# Nanobody recognition of a DUF4440 domain-containing protein

The target was a DUF4440 domain-containing protein from Bacteroidota.

Target sequence: MSSIILNEQKILDIENQLREAMQKSDVGILDQLLHDDLLFVLSDGEVITKEMDLETHRSGNLVLEEITSSIDSVKQIGENVVVTLSSKIKGKMLEQNFEGNFRYLRVWKMFDGQLKVIAGSCVAI

Starting nanobody, numbered sequentially along its chain: QVQLVESGGALVQPGGSLRLSCAASGFSISGKSVRWYRQAPGKEREWVAGMLTVFGLISYEDSVKGRFTISRDDARNTVYLQMNSLKPEDTAVYYCNVGLLGRYWGQGTQVTVSS

This is the structural model for those sequences.
């Protein structure tokens, strides 16, 4: 059984990788960072899977033009790391412009030396 | 199961008005973003109007501002598009779209503006 040595810089680095992949719609990197069995609750209550999230990026339906994020809390619980963060996001959904503030919760889990997102949610703030 | 059905498309003269409806079944539209798109023959589908409900944002494509109004009746689980001062350039199949990620689409309703 391996354990994660929690390091604030390591969490900052992985969250930055995810943010950059989202902003670039880099489906290859998103596929690496998201666990296949991920469930995510959107701010309107819809539950989406990894494949639904990847398809939103792959299709070009979601374009994230600007993302500014600040980590609110980080807690290591065994092989899991729970992160809450606040983001200001500007972008387009299906050609409609939006700008808003969100609070995210993400759960990362270690798999063979690699952190992957296994669950999360966001709410508009 | 989940279904969006548009209705109200018709043939009208320039300057006329139409009200399109989009009835949702199998889920509630309450709290969800709603949008209208249109596709003219041989053209790409284009966004017309939308409500991004979590942001309280209502917006319109420039060519329809002041003529079209998106609205909703959550009790009837229905989205509307009121189209006034119709022009031949508004001729298209109109599609309803629902959800924050916009994954649910209707089959479309034909609007033809011709004299």
């Amino acid at each position: 059984m391996s354990s994660i040595i929690l390091n604030e810089q390591k969490i900052l680095d992985i969250e930055n990788q995810l943010r950059e992949a989202m902003q670039k719609s880099d489906v290859g990197i998103l596929d690496q960072l998201l666990h296949d069995d991920l469930l995510f609750v959107l701010s309107d209550g819809e539950v989406i899977t990894k494949e639904m999230d990847l398809e939103t990026h792959r299709s070009g339906n979601l374009v994230l033009e600007e993302i500014t994020s600040s980590i609110d809390s980080v807690k290591q619980i065994g092989e899991n790391v729970v992160v809450t963060l606040s983001s200001k996001i500007k972008g387009k959904m299906l050609e409609q412009n939006f700008e808003g503030n969100f609070r995210y919760l993400r759960v990362w889990k270690m798999f063979d030396g690699q952190l992957k997102v296994i669950a999360g949610s966001c709410v508009a703030i | 199961q989940v279904q969006l059905v548009e209705s109200g498309g018709a043939l009208v003269q320039p300057g006329g008005s139409l009200r399109l409806s989009c009835a949702a079944s199998g889920f509630s539209i309450s709290g969800k973003s709603v949008r209208w798109y249109r596709q003219a023959p041989g053209k790409e589908r284009e966004w017309v109007a939308g409500m991004l409900t979590v942001f309280g944002l209502i917006s319109y494509e420039d060519s329809v501002k002041g003529r079209f109004t998106i609205s909703r009746d959550d009790a009837r689980n229905t989205v509307y598009l009121q189209m006034n001062s119709l022009k031949p350039e508004d001729t298209a199949v109109y599609y309803c779209n629902v959800g924050l990620l916009g994954r649910y689409w209707g089959q479309g309703t034909q609007v033809t503006v011709s004299s």

All structures and binding effects were predicted from computer models rather than measured.

## Trial 1: p.Val54Ala/p.Phe55Ile

In the binder's CDR2, Val54 rested against target Asp44, and Phe55 against target Phe98, Gly100 and Phe102. Shrinking both was favored by the calculation, and this variant became the parent. Ala54 met target Ser43, Ile55 kept both phenylalanines, and binder Leu57 gained Phe98, although framework packing against target Leu94 was lost. Smaller side chains may have let the loop settle better.

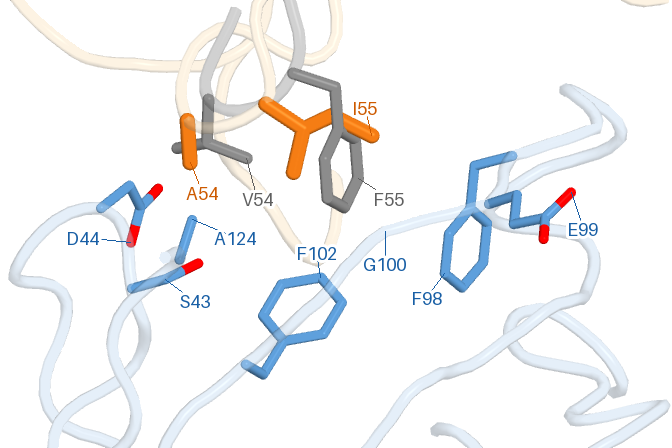
p.Val54Ala/p.Phe55Ile near target Ser43, Asp44, Phe98 and Phe102, with old side chains gray, new ones orange and target residues blue. Dashes in these pictures mark polar contacts in a single prediction; the text counts only contacts that most of the models share.

## Trial 2: p.Leu57Trp/p.Arg103Gly

Binder Leu57 lay against target Gln96 and Phe98, while Arg103 in CDR3 formed a salt bridge with target Glu46 and touched Met52. Predicted affinity fell sharply. No reliable complex emerged, so crowding by tryptophan could not be distinguished from loss of the arginine.

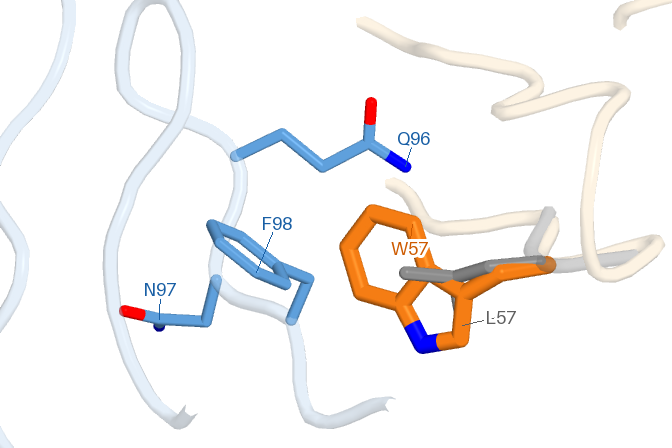
p.Leu57Trp overlaid on the parent's pose near target Gln96, Asn97 and Phe98.

## Trial 3: p.Gly102Ser

Gly102 in the binder's CDR3 only grazed target Leu94. Serine was strongly disfavored by the calculation, leaving the binding mode uncertain. Even a small side chain may lack room here, or the loop may need backbone angles that glycine adopts most easily.

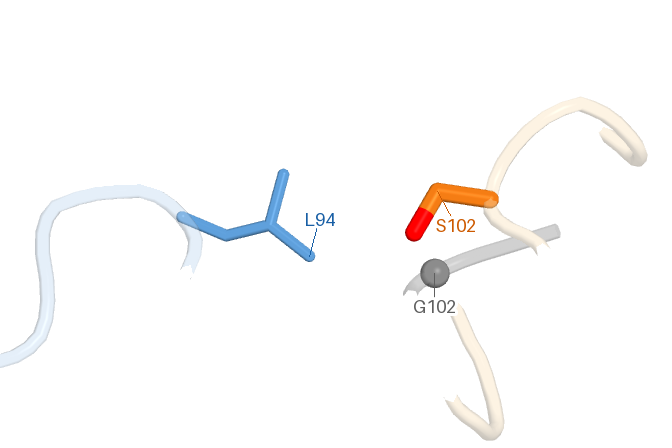
p.Gly102Ser overlaid on the parent's pose beside target Leu94.

## Trial 4: p.Arg35Lys/p.Ile55Leu/p.Leu57Asp

Binder Arg35 in CDR1 contacted target Leu94, Ile55 contacted Phe98 and Phe102, and Leu57 contacted Gln96 and Phe98. The combination was computed to be unfavorable. Leu55 kept both aromatic partners, but Lys35 made only glancing contacts, Asp57 made no steady ones, and binder Gly50 lost its hydrogen bond to target Gln96. A carboxylate was plausibly a poor neighbor for Phe98, though no change was isolated.

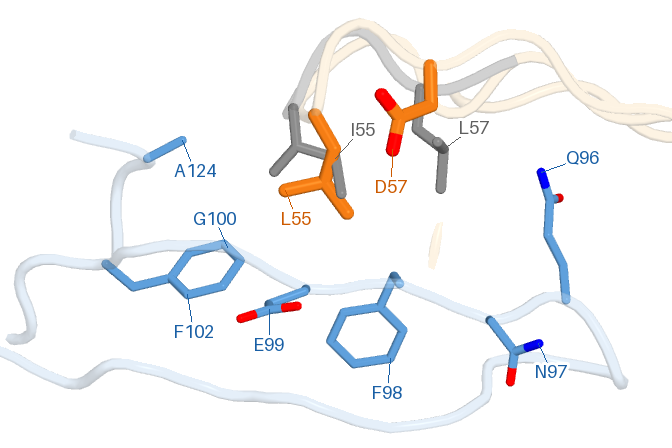
p.Ile55Leu/p.Leu57Asp near target Gln96, Phe98 and Phe102.

## Trial 5: p.Gly50Lys

The backbone of Gly50, in the binder's CDR2, hydrogen-bonded to target Gln96. The lysine variant was predicted to bind far more weakly and could not be placed reliably. A long side chain probably obstructed the close approach that this bond required.

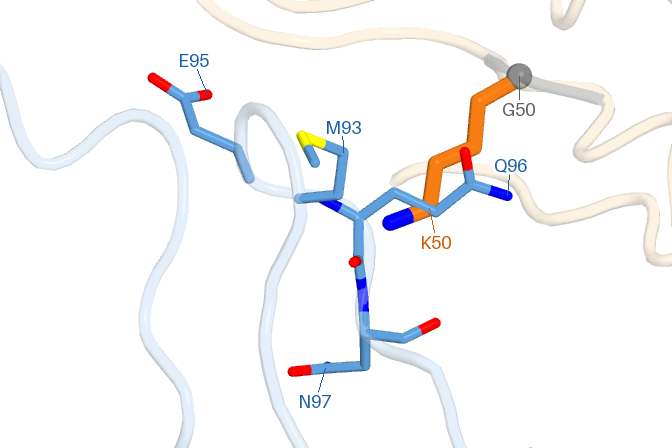
p.Gly50Lys overlaid on the parent's pose near target Met93, Glu95, Gln96 and Asn97.

## Trial 6: p.Ser59Asn

Ser59 in the binder's CDR2 also hydrogen-bonded to target Gln96. With asparagine, predicted affinity rose, and the change was carried forward. Asn59 kept that bond and added one to the backbone of target Asn97, probably because its amide reached farther and could both donate and accept. Binder Arg35 now bonded to Gln96 too, and framework Tyr37 and Trp105 regained target Leu94, while Arg35 lost Leu94 and Ile55 lost Phe98.

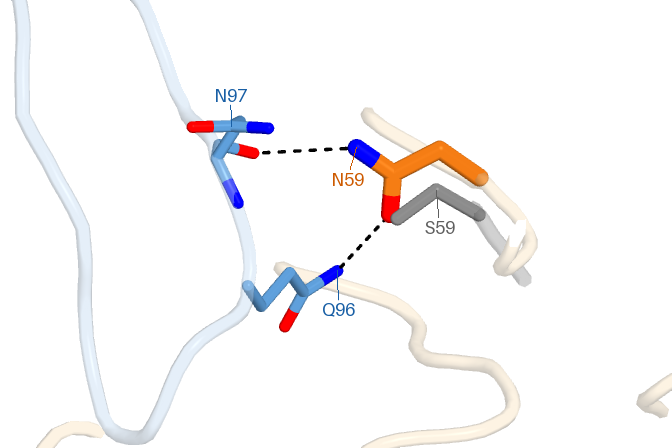
p.Ser59Asn beside target Gln96 and Asn97.

## Trial 7: p.Gly50Leu

Binder Gly50, with its backbone bond to target Gln96, was replaced by leucine. This was predicted to be very harmful, and no dependable pose was found. As charged and nonpolar side chains fared alike, bulk was the likelier problem.

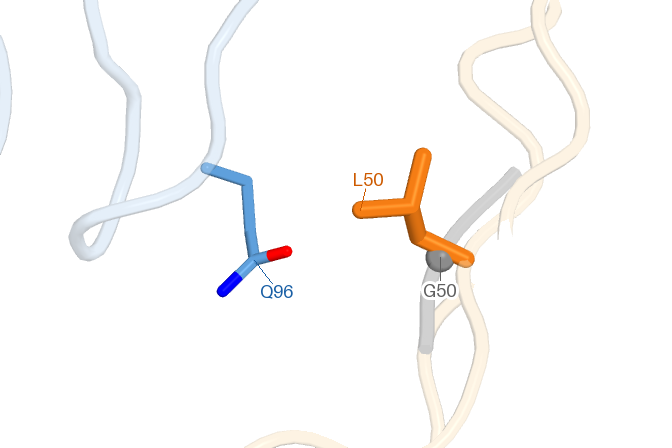
p.Gly50Leu beside target Gln96.

## Trial 8: p.Ser33Thr/p.Gly56Asp/p.Leu100Ile

Binder Ser33 and Gly56 had no steady partners, whereas Leu100 in CDR3 touched target Leu42 and Asp44 and bonded to Asp44 through its backbone. The variant was predicted to bind more tightly and became the parent. Ile100 lost that bond but spanned target Leu42, Ser43 and Asp44, and binder Lys32 gained a hydrogen bond to the Asp44 backbone. Thr33 brushed target Asp44 and Gln96, while Asp56 remained unengaged. A better fit around this target loop was plausible, but the credit could not be divided.

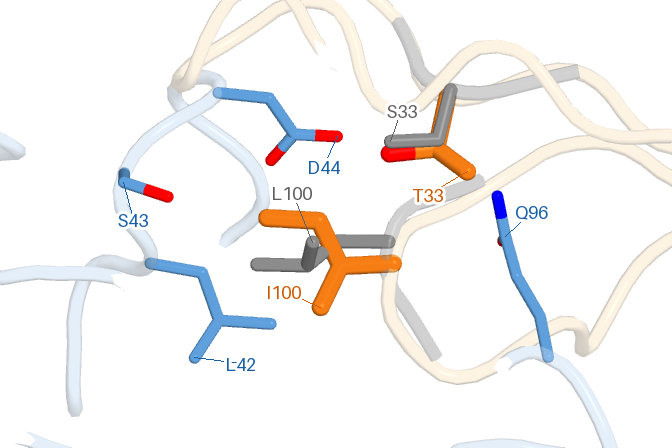
p.Ser33Thr/p.Leu100Ile near target Leu42, Ser43, Asp44 and Gln96.

## Trial 9: p.Ser28Thr/p.Gly31Met

In the binder's CDR1, Ser28 had no steady contact and Gly31 skimmed target Asp44. The changes were predicted to be harmless but brought no gain, so the parent stayed. Contacts were unchanged, suggesting that both positions lay outside the core interface.

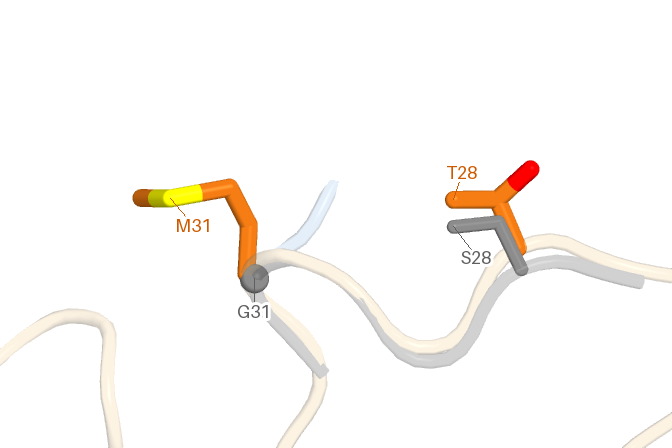
Close-up of p.Ser28Thr/p.Gly31Met, with no target residue near enough to draw.

## Trial 10: p.Gly99Pro

Gly99 in the binder's CDR3 lightly touched target Asp44 and Glu46. Proline was computed to be highly unfavorable, and the complex became poorly defined. Replacing flexible glycine may have distorted the loop just ahead of binder Ile100 and Leu101.

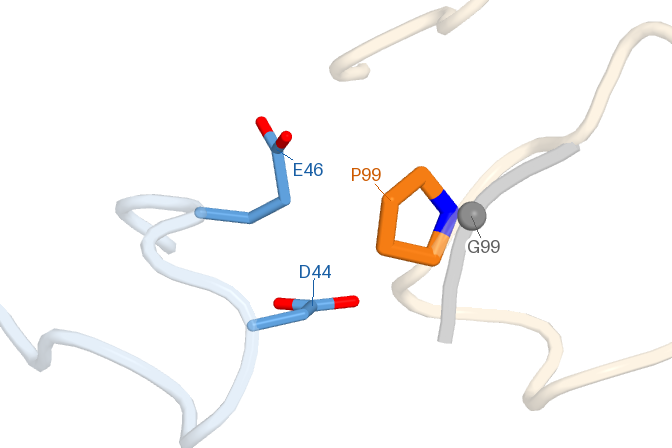
p.Gly99Pro near target Asp44 and Glu46.

## Trial 11: p.Gly102Leu

Binder Gly102 made only marginal contact with target Leu94. With leucine, predicted affinity dropped steeply and no trustworthy pose remained. Together with the serine result, this pointed to a need for glycine itself, whatever the polarity of the replacement.

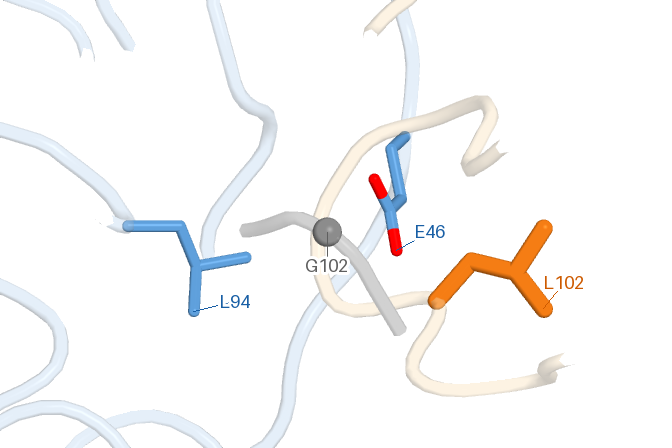
p.Gly102Leu overlaid on the parent's pose near target Glu46 and Leu94.

## Trial 12: p.Leu57Met

Binder Leu57 leaned on target Phe98. Methionine left predicted affinity about level and was not adopted. It grazed target Asn97, Phe98 and Glu99, while binder Arg35 lost its contact with target Met93. A nonpolar chain of similar size apparently sufficed, even with looser packing.

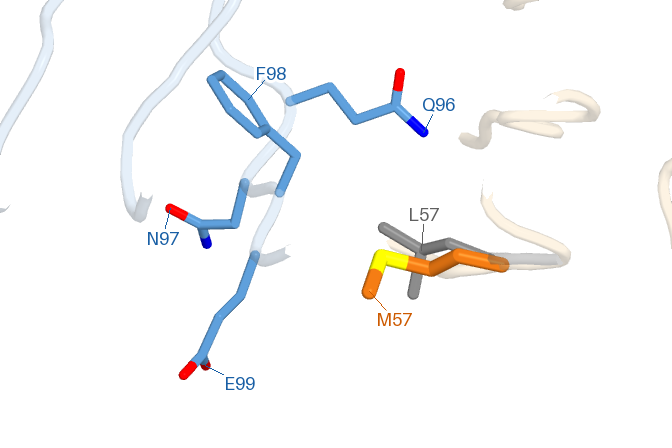
p.Leu57Met near target Gln96, Asn97, Phe98 and Glu99.

## Trial 13: p.Gly99Ser/p.Ile100Phe/p.Leu101Tyr

Binder Gly99 skimmed target Asp44 and Glu46, Ile100 covered Leu42 through Asp44, and Leu101 lay against Leu42 and Ile48. The calculation strongly disfavored the triple change and gave no reliable arrangement. The aromatic rings may have overfilled the site, although losing Gly99 could have been enough.

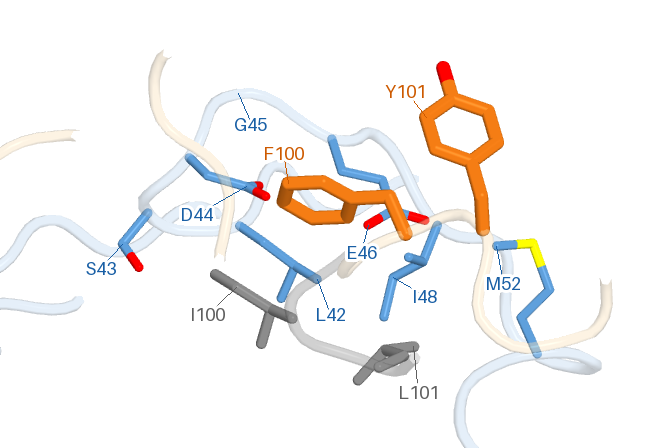
p.Ile100Phe/p.Leu101Tyr overlaid on the parent's pose near target Leu42, Asp44, Glu46 and Ile48.

## Trial 14: p.Gly31Met

Binder Gly31, in faint contact with target Asp44, was now changed alone. The effect was computed to be neutral, and the parent was retained. Met31 made the same faint contact, so this peripheral glycine apparently had room for a side chain.

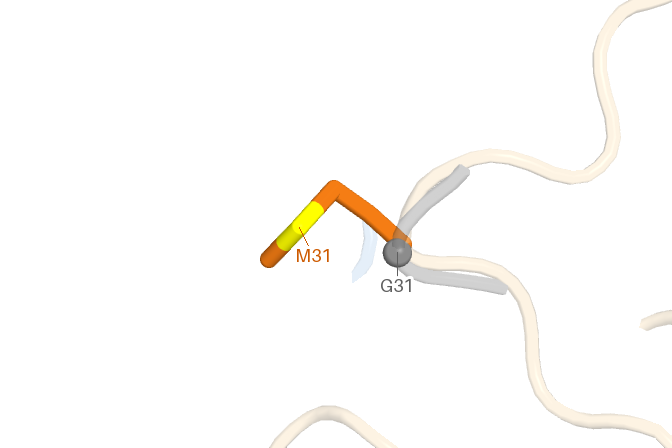
Close-up of p.Gly31Met, with no target residue within drawing distance.

## Trial 15: p.Asn59Ser/p.Gly102Arg

Binder Asn59 bonded to target Gln96 and the Asn97 backbone, and Gly102 brushed target Leu94. Much weaker binding was predicted, with no well-defined complex. Earlier designs had docked with Ser59, whereas no replacement of Gly102 had yielded a reliable pose, so arginine was the likelier main cause.

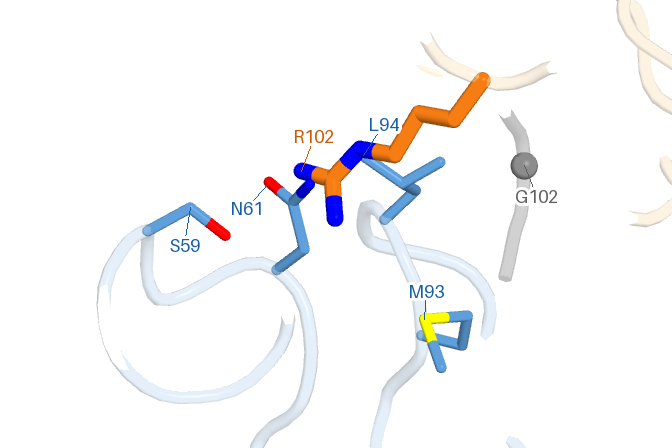
p.Gly102Arg overlaid on the parent's pose near target Ser59, Asn61, Met93 and Leu94.

## Trial 16: p.Ser30Gly

Ser30 in the binder's CDR1 had no lasting target contact. Glycine made little difference to predicted affinity and was not kept. It too stayed clear of the target. Binder Lys32 lost its bond to the target Asp44 backbone and Ala54 lost target Ser43, suggesting that these contacts were dispensable.

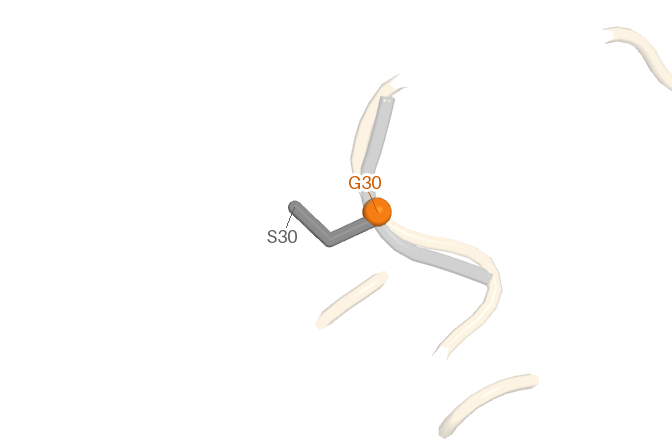
Close-up of p.Ser30Gly, with no target residue close enough to show.

## Trial 17: p.Ser28Thr/p.Val34Ala

Neither Ser28 nor Val34 in the binder's CDR1 steadily touched the target. The pair was predicted to be harmless, without improving on the parent, which stayed. The new residues were equally unengaged, probably explaining the indifference.

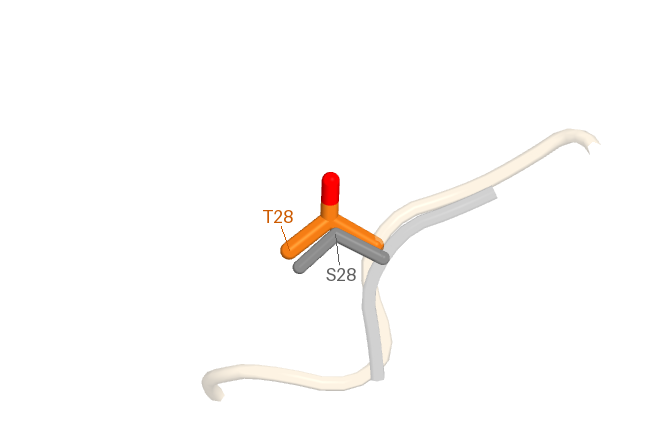
Close-up of p.Ser28Thr, with no nearby target residue to draw.

## Trial 18: p.Arg103Phe

In this parent, binder Arg103 rested on Met52 in a target helix. Phenylalanine was disfavored by the calculation. It kept that contact, while binder Lys32 and Ile100 gained contacts with target Glu46 and lost others with Asp44 and Ser43. Positive charge may suit this acidic neighborhood, although the parent showed no salt bridge here and the contacts did not clearly explain the decline.

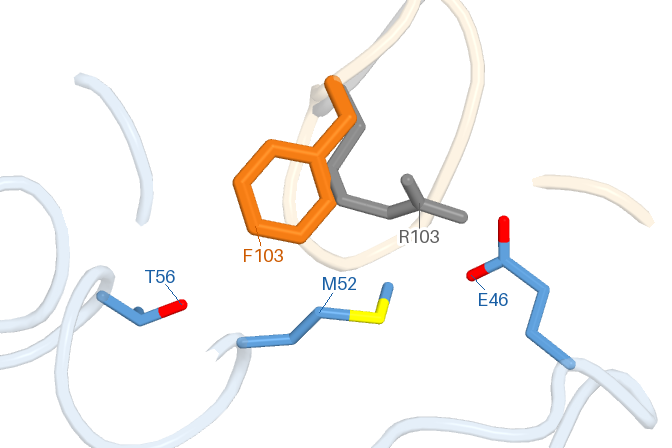
p.Arg103Phe near target Glu46, Met52 and Thr56.

## Trial 19: p.Leu52Arg/p.Asn59Glu/p.Leu101Gly

Binder Leu52 contacted target Phe98, Asn59 bonded to Gln96 and Asn97, and Leu101 contacted Leu42 and Ile48. Predicted affinity fell markedly. Arg52 bonded to the target Glu99 backbone and Gly101 to target Glu46, but Glu59 lost both hydrogen bonds, and binder Ala54, Ile55 and Leu57 lost their packing. The new polar contacts probably could not replace so much buried nonpolar surface.

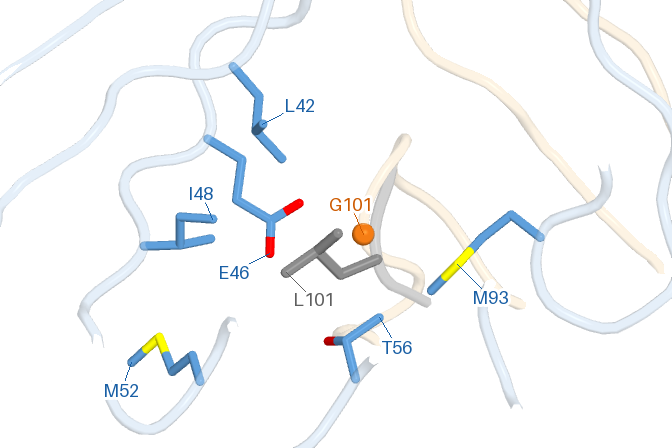
p.Leu101Gly near target Leu42, Glu46, Ile48, Met52 and Met93.

## The resulting design

The best design came from trial 8 and carried p.Ser33Thr/p.Val54Ala/p.Phe55Ile/p.Gly56Asp/p.Ser59Asn/p.Leu100Ile. It was predicted to bind far more tightly than the starting nanobody, with moderate confidence in the modelled interface.

Final sequence: QVQLVESGGALVQPGGSLRLSCAASGFSISGKTVRWYRQAPGKEREWVAGMLTAIDLINYEDSVKGRFTISRDDARNTVYLQMNSLKPEDTAVYYCNVGILGRYWGQGTQVTVSS

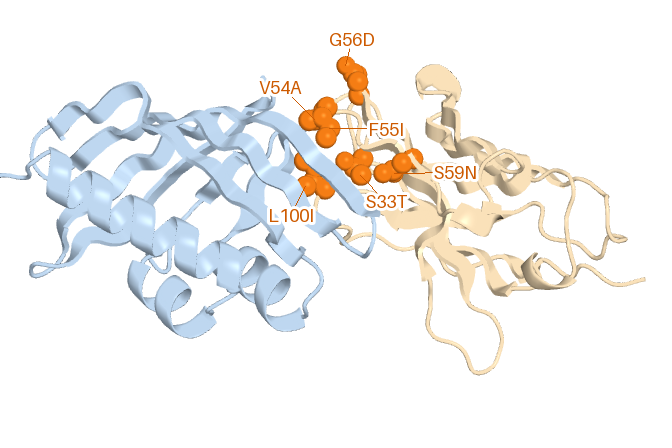
The final complex, with the target pale blue, the binder pale orange and side chains differing from the start as orange spheres.

## What the predictions favored

The predictions favored aliphatic side chains against two nonpolar target patches: binder Leu52, Ile55 and Leu57 at target Phe98 and Phe102, and binder Ile100 and Leu101 at target Leu42 and Ile48. Methionine was tolerated at binder position 57. Variants bringing aromatic bulk or charge to these positions, or removing Leu101's side chain, were disfavored, though always in combination with other changes.

Target Gln96 was the polar hub, hydrogen-bonded by binder Arg35, the Gly50 backbone and Asn59, whose amide also reached the target Asn97 backbone. Framework Tyr37 and Trp47 held the adjoining target Leu94 and Glu95. Near target Met52 and Glu46, arginine was preferred to phenylalanine at binder position 103.

Binder positions 28, 30, 31 and 34 accepted the changes tried without predicted benefit. The clearest thing to avoid was replacing binder Gly50, Gly99 or Gly102: every variant that did so was strongly disfavored, suggesting that this target needs close backbone approach and a particular CDR3 shape.